Interviewer: The target is an HhH-GPD domain-containing protein from Pleosporales: MSASYVLHCNNHIFWHANLTRTYMPPKDTRAAARRHGVRNGMDEREVKKVDSGYLGKDEDKSPAGDESKKSTTPKGIIKAIKLETLPNQHQKATPEQILEYLLSDAALQYCRPDDEARDIESHRADMITYSSQLLSPFEELLCAVVLSRPISHRLGLRTIRTILNKPYSLRDPLAIKTAGPKKVLKALEAACTQHKDKTADEISLLAEAVSNNDWHNDLSKLRAQSKNGVESEREVLRRSVKGLGKTGLDIFYRRVQWQWDEAFPFVDARTQAALGRMGLPKRAEEIEKLIESRWTDLNSGEGDGHDLETRKRRVFVVLLERAIGADLEKKIDQVLNEASKL

The starting minibinder is: MSEEKRREIAQKFYEYHKNLIENMGNEKAEEALESYSFRLANGEFGTFKEFLDAFIKEARGILDEDNIEDIEDFAEEFIEEYKDLLKGQLE

Predicted structure:
Amino acid sequence: MSASYVLHCNNHIFWHANLTRTYMPPKDTRAAARRHGVRNGMDEREVKKVDSGYLGKDEDKSPAGDESKKSTTPKGIIKAIKLETLPNQHQKATPEQILEYLLSDAALQYCRPDDEARDIESHRADMITYSSQLLSPFEELLCAVVLSRPISHRLGLRTIRTILNKPYSLRDPLAIKTAGPKKVLKALEAACTQHKDKTADEISLLAEAVSNNDWHNDLSKLRAQSKNGVESEREVLRRSVKGLGKTGLDIFYRRVQWQWDEAFPFVDARTQAALGRMGLPKRAEEIEKLIESRWTDLNSGEGDGHDLETRKRRVFVVLLERAIGADLEKKIDQVLNEASKL
Amino acid sequence: MSEEKRREIAQKFYEYHKNLIENMGNEKAEEALESYSFRLANGEFGTFKEFLDAFIKEARGILDEDNIEDIEDFAEEFIEEYKDLLKGQLE
Repeated sequence: MSASYVLHCNNHIFWHANLTRTYMPPKDTRAAARRHGVRNGMDEREVKKVDSGYLGKDEDKSPAGDESKKSTTPKGIIKAIKLETLPNQHQKATPEQILEYLLSDAALQYCRPDDEARDIESHRADMITYSSQLLSPFEELLCAVVLSRPISHRLGLRTIRTILNKPYSLRDPLAIKTAGPKKVLKALEAACTQHKDKTADEISLLAEAVSNNDWHNDLSKLRAQSKNGVESEREVLRRSVKGLGKTGLDIFYRRVQWQWDEAFPFVDARTQAALGRMGLPKRAEEIEKLIESRWTDLNSGEGDGHDLETRKRRVFVVLLERAIGADLEKKIDQVLNEASKL
Repeated sequence: MSEEKRREIAQKFYEYHKNLIENMGNEKAEEALESYSFRLANGEFGTFKEFLDAFIKEARGILDEDNIEDIEDFAEEFIEEYKDLLKGQLE
């Protein structure tokens, strides 16, 4: 079962189902409960709950009143901080062109580290990677723990594809507990990541937290115990999962929202920054409208078994992840240049 | 402490918090991290603790409490990981 957001790069930019091993939520959980004559979420206007949480800071606090400091910056730090470089996005590509290009297969080269593309090519076309698939709730939570560590985008994504694929296959709590702490550490050593002892401990503790709380692999019991309330879910996760703070929770909810009605729509502050640099709308409802306006062109991969609303939510998440990926890889200018040619 | 050690502490602290603070999506917080790390490297604080207290205070003027909790958690992890490097600097 595959996520249908992967596009074939021929002469057309379309949705195509091309991923094997992609998590597919149980139909009873995803669709059947949402279809009895009232459109879930859209009729209840729940769109604003999560958005207001990330927009609550309207005061950008007074300038730090200390600009008299001589700017003699340590060389390594200066190179790591590139403050500006607003791309010329307002003058070249329209939001519609940018959306269409980002969702195309051709854009992937700008939205992921080059070593991920090489690993897929060298090892197997069906390798599970963070940049190519939407994952199960447990896998997304595991990825959020890894990605909230003090490591680069490249190193985080390498860690993820190392732990999720053979020979380690650490994809659910039982697999992690069965592997044991030493094998979890060996997987991180194989990924050549930093802080691997602490990360291994957090991965093992995550598996214990999910098992001890009986949340199941789809985290359905967590949702039920929280009465499908995002604020309660966040509080429980933060308290129960070591190493998962606001940043990790934002990463998790950005990814899982296509599956969880209470979480959709959500655009975290990091994503808003990436969208803004790219010239896309920053507000969730504007992104939804943009996707809706282009839906006929995007809806070519409809054979993936998801209902229409779920497919639109998956596109929403893929768009966010592609924008963030391009920003983290410093490739926004290239994306804008290619989009302007459409 | 020596200038070389001070620069090393500043560089490692910056690297430890860079991705976290970038994920917060707040340009002023990113600027504060760079500025304060640079000031630490240049000896503008008597100890690492004085640096950390000043940085957190600045960050509280920029970021919400949940983001500050994340920064404080990372700082605690940083102190544990680099305990030998920070010897005598936490008072």

Designer: All structures and binding outcomes here are computed predictions, and none is measured.

Interviewer: What does D70E, in the binder's fourth helix, do?

Designer: This mutant is far superior by the score and becomes the working design. Both acids hydrogen-bond to the backbone of target K246 and T247 and to the T247 side chain. Glutamate gives up a salt bridge to target R238 but settles against T247 as the pose shifts, so its extra reach may give a better fit in this setting.

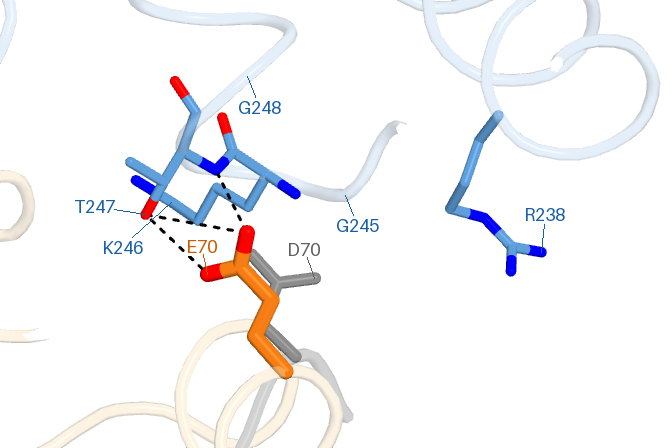
D70E beside target R238 and G245 to G248, with the old side chain gray, the new one orange and target residues blue. The close-ups each come from a single predicted structure, whose polar contacts are dashed; a bond that most other predictions lack is treated as absent in the text.

Interviewer: And D66G, a turn earlier on that helix?

Designer: It is superior by the score, so the working design now carries D66G/D70E. The aspartate rested against target K246, which glycine only grazes. The binder shifts, and its F74 gains contact with target R149. Removing the side chain may allow better seating.

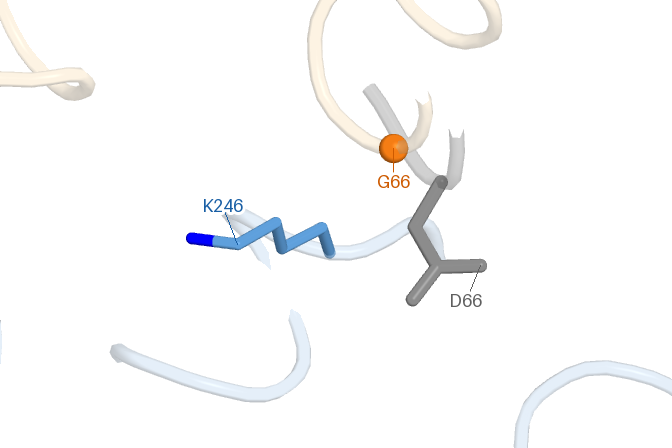
D66G next to target K246.

Interviewer: What about N23Q in the first helix together with G66W?

Designer: By the score, N23Q/G66W is far inferior. Binder N23 only brushed the target, whereas glutamine leans on target T247, and the tryptophan lies against target R238, K246 and L249. Binder E81 loses its hydrogen bond to target H195. Added bulk may displace the binder, but neither mutation can be blamed alone.

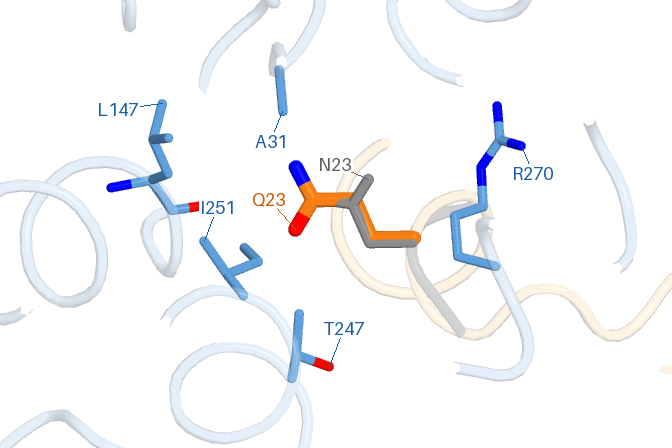
N23Q near target L147, T247, I251 and R270, with the old binder overlaid on the new pose.

Interviewer: How does F74E fare, in the fourth helix?

Designer: It comes out far inferior by the score. The ring lay against target R149 and P150. Glutamate keeps only P150, forming no salt bridge with the arginine. Binder E27 gains one with target R277, but binder E81 lets go of target H195. This spot seems to prefer a nonpolar side chain.

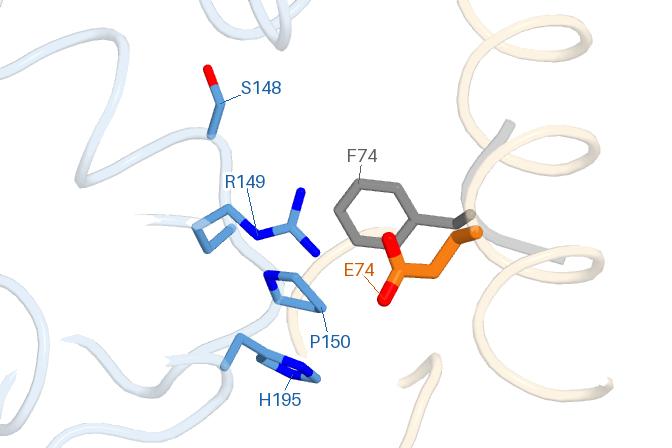
F74E with target S148, R149, P150 and H195.

Interviewer: What happens with Y16S, in the first helix?

Designer: The score rates it far inferior. Tyrosine spans target P150 and H195, while serine scarcely reaches the proline. Binder L20 also leaves target T247, and the bond from binder E81 to H195 goes. The large ring probably steadies the surrounding interface.

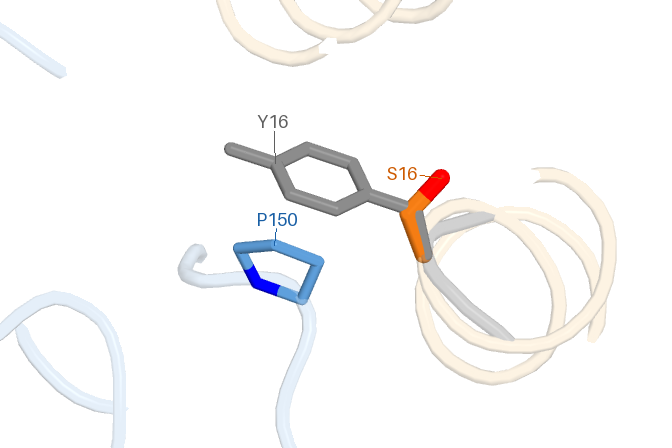
Y16S by target P150, with the old binder overlaid on the new pose.

Interviewer: And N67D, back in the fourth helix?

Designer: That mutant is far inferior by the score. Asparagine only skimmed target K246 and T247, whereas aspartate makes a salt bridge with K246. Meanwhile the pose moves and binder F74 loses target R149, so the new charge pair may cost more elsewhere than it brings.

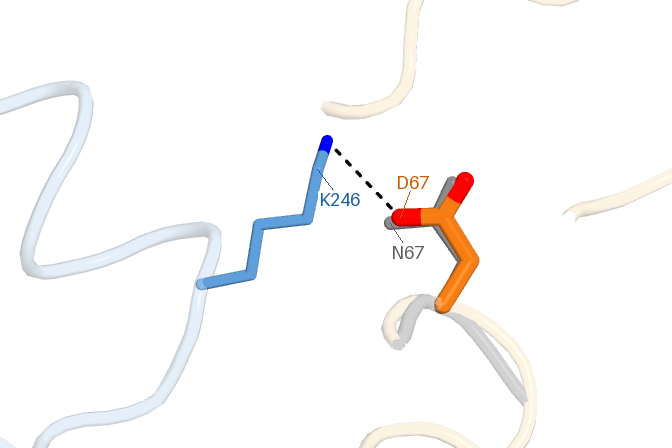
N67D by target K246, with the old binder overlaid on the new pose.

Interviewer: What does E70L do?

Designer: It is far inferior by the score, and the binder cannot be placed reliably. Leucine's side chain cannot accept the hydrogen bonds that glutamate took from target K246 and T247, which suggests they anchor the complex.

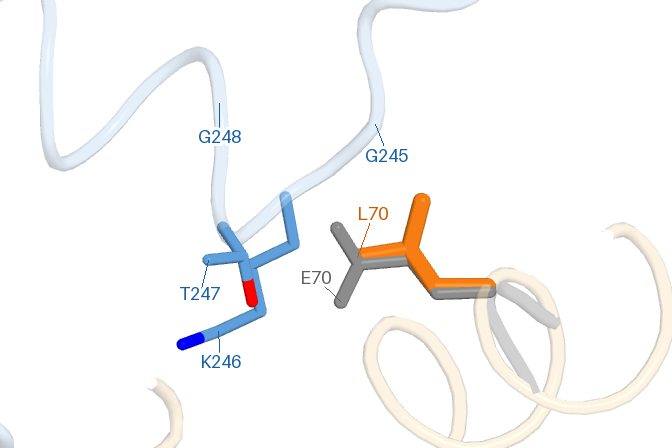
E70L superimposed on the earlier pose, beside target G245 to G248.

Interviewer: How about L20A, in the first helix?

Designer: The two designs are about level by the score, and leucine stays. It touched target T247, while alanine meets target P150 in a shifted pose. Binder N19 loses its hydrogen bond to target I151, and binder F74 leaves target R149. The contacts don't explain why this costs so little.

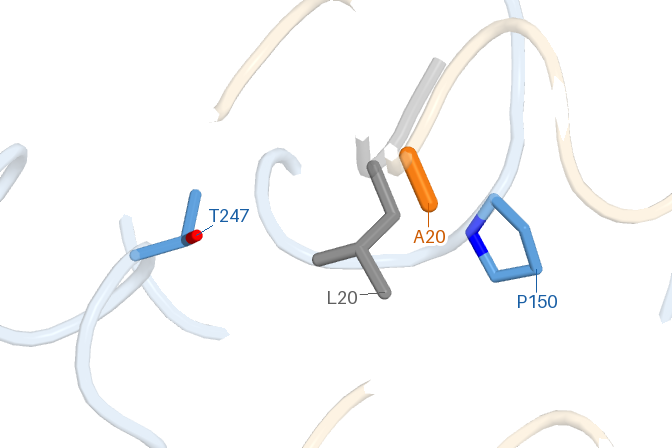
L20A with target P150 and T247.

Interviewer: And next door, N19K?

Designer: Far inferior, by the score. Asparagine nestled against target I151 and hydrogen-bonded to its backbone. Lysine lies on target P150 instead, and binder Y16, L20 and F74 lose target P150, T247 and R149, respectively. A compact amide seems to suit this loop better than a long, positive chain.

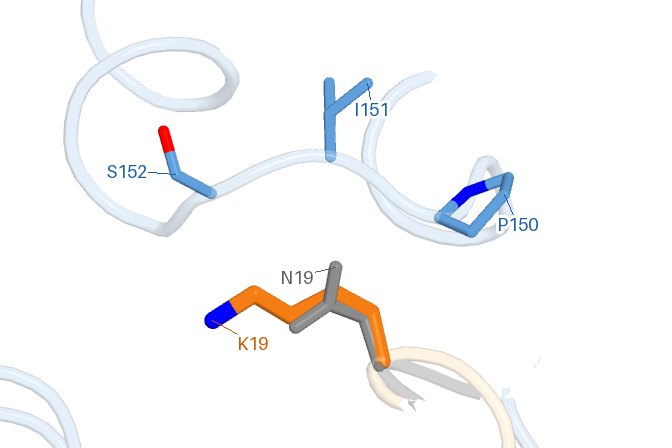
N19K near target P150, I151 and S152, with the old binder overlaid on the new pose.

Interviewer: What comes of E70N?

Designer: It proves far inferior by the score. Asparagine keeps the hydrogen bonds to target K246 and T247 but fits snugly only against G245, and binder F74 loses target R149. Charge probably matters: these target backbone groups lie at the start of a helix, where an acid is generally favored over a neutral amide.

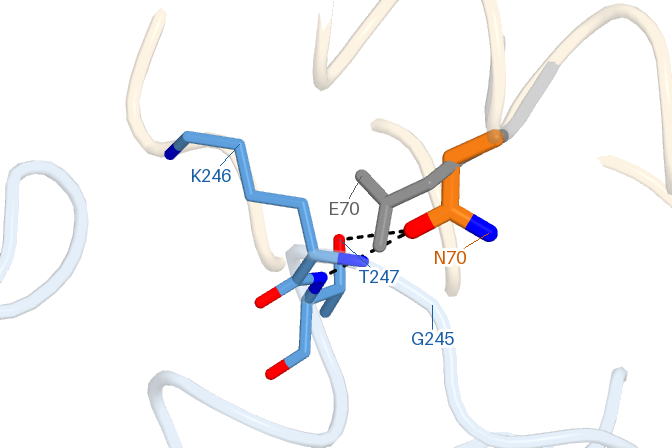
E70N near target G245, K246 and T247, with the old binder overlaid on the new pose.

Interviewer: And the pair N23D/E70Y?

Designer: The score puts it far inferior, and no dependable arrangement emerges from which to read contacts. Replacing the hydrogen-bonding acid with a bulky ring is a plausible cause, but the effect of N23D cannot be separated out.

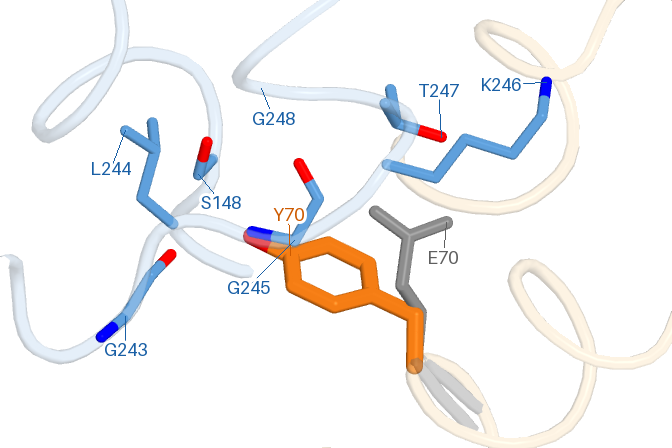
E70Y superimposed on the earlier pose, near target S148 and G243 to G248.

Interviewer: What about N23S alone?

Designer: This mutant is far inferior by the score, with its placement left uncertain. Binder N23 makes only glancing contact with target L147, T247, I251 and R270, so the contacts don't account for such a large effect.

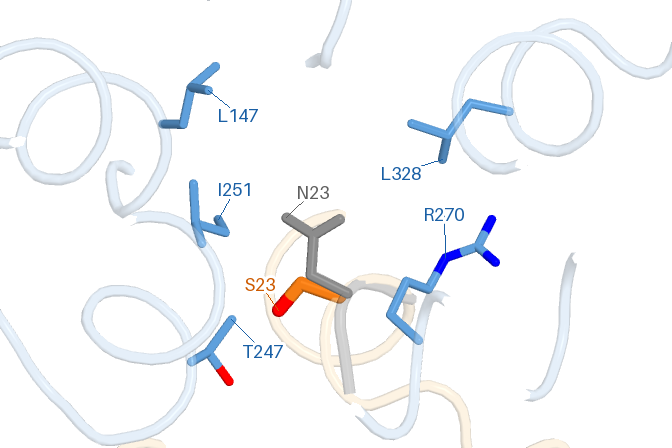
N23S superimposed on the earlier pose, among target L147, T247, I251, R270 and L328.

Interviewer: How does Y16I/F74A compare?

Designer: It is far inferior to the working design by the score. Isoleucine keeps target P150 but not H195, and alanine has no consistent partner where phenylalanine met target R149 and P150. Binder N19 and E81 lose their hydrogen bonds, binder L20 moves from target T247 to P150, and binder E22 pairs with target K330. Shrinking both residues probably leaves the P150 loop poorly covered, though their shares are unknown.

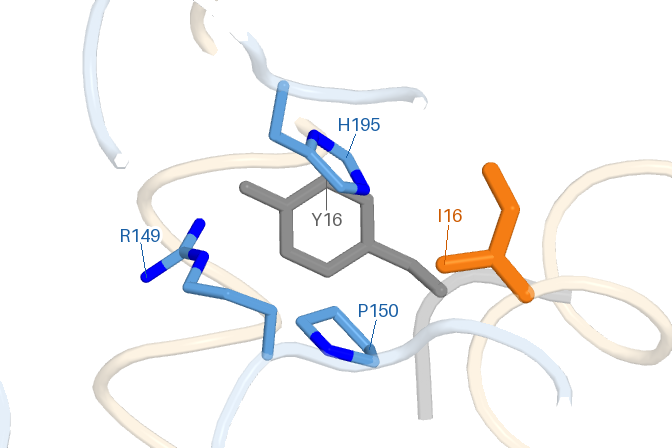
Y16I with target R149, P150 and H195.

Interviewer: And M24I, in the first helix?

Designer: Inferior by the score. Both side chains sit at the fringe of target T247, A269 and R270. The pose shifts, but the contacts offer no clear reason.

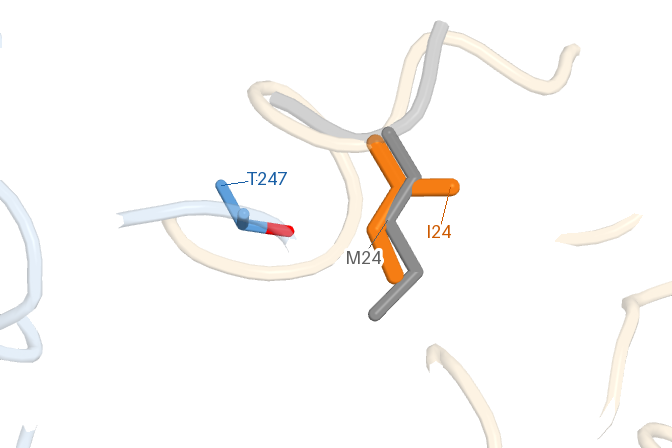
M24I by target T247, with the old binder overlaid on the new pose.

Interviewer: What does E70D/F74I give?

Designer: A mutant superior by the score, which becomes the working design. Aspartate retains the hydrogen bonds to target K246 and T247, though it sits less snugly on T247. Isoleucine lightly brushes target S148 and P150, where the ring pressed on R149 and P150, and binder E81 loses target H195. These contacts don't explain the gain. Since glutamate won earlier, the preferred acid may depend on its neighbors, and neither mutation earns the credit alone.

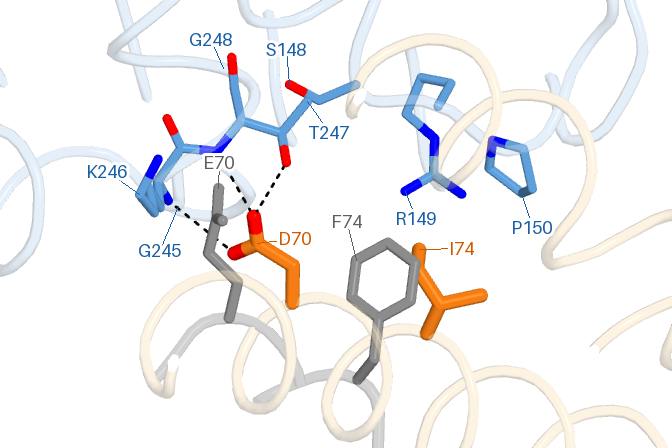
E70D/F74I with target S148 to P150 and G245 to G248.

Interviewer: Which design is best overall?

Designer: That one, far superior to the start by the score. With position 70 back to aspartate, it differs only by D66G/F74I: MSEEKRREIAQKFYEYHKNLIENMGNEKAEEALESYSFRLANGEFGTFKEFLDAFIKEARGILDEGNIEDIEDIAEEFIEEYKDLLKGQLE

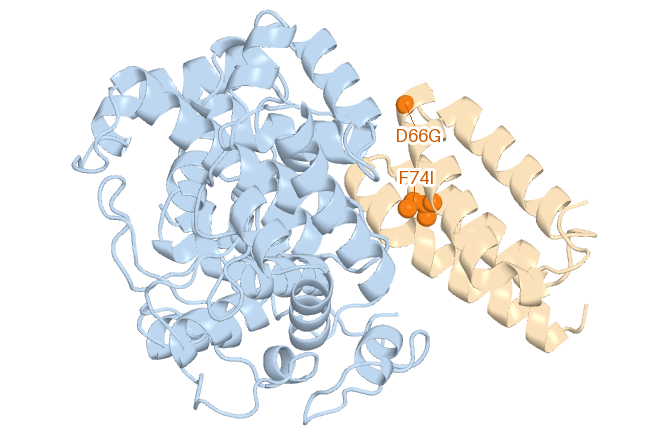
The final complex, with the target pale blue, the binder pale orange and the changes D66G/F74I as orange spheres.

Interviewer: So what does this target want from a binder?

Designer: The predictions favor an acid at binder position 70, hydrogen-bonded to target K246 and T247. They also favor a large ring at binder 16 against target P150 and H195, and asparagine at binder 19 for the backbone of target I151. The confidently modelled final interface includes salt bridges from binder E69 and E77 to target R238 and R149, respectively, though neither acid is varied here.

Elsewhere on the binder, they favor glycine at 66, keeping N23, M24 and N67, and a sizeable nonpolar residue at 74, while position 20 tolerates alanine. They disfavor a neutral residue at 70, serine at 16, lysine at 19 and an added acid at 67 or 74. A new salt bridge alone does not ensure stronger predicted binding.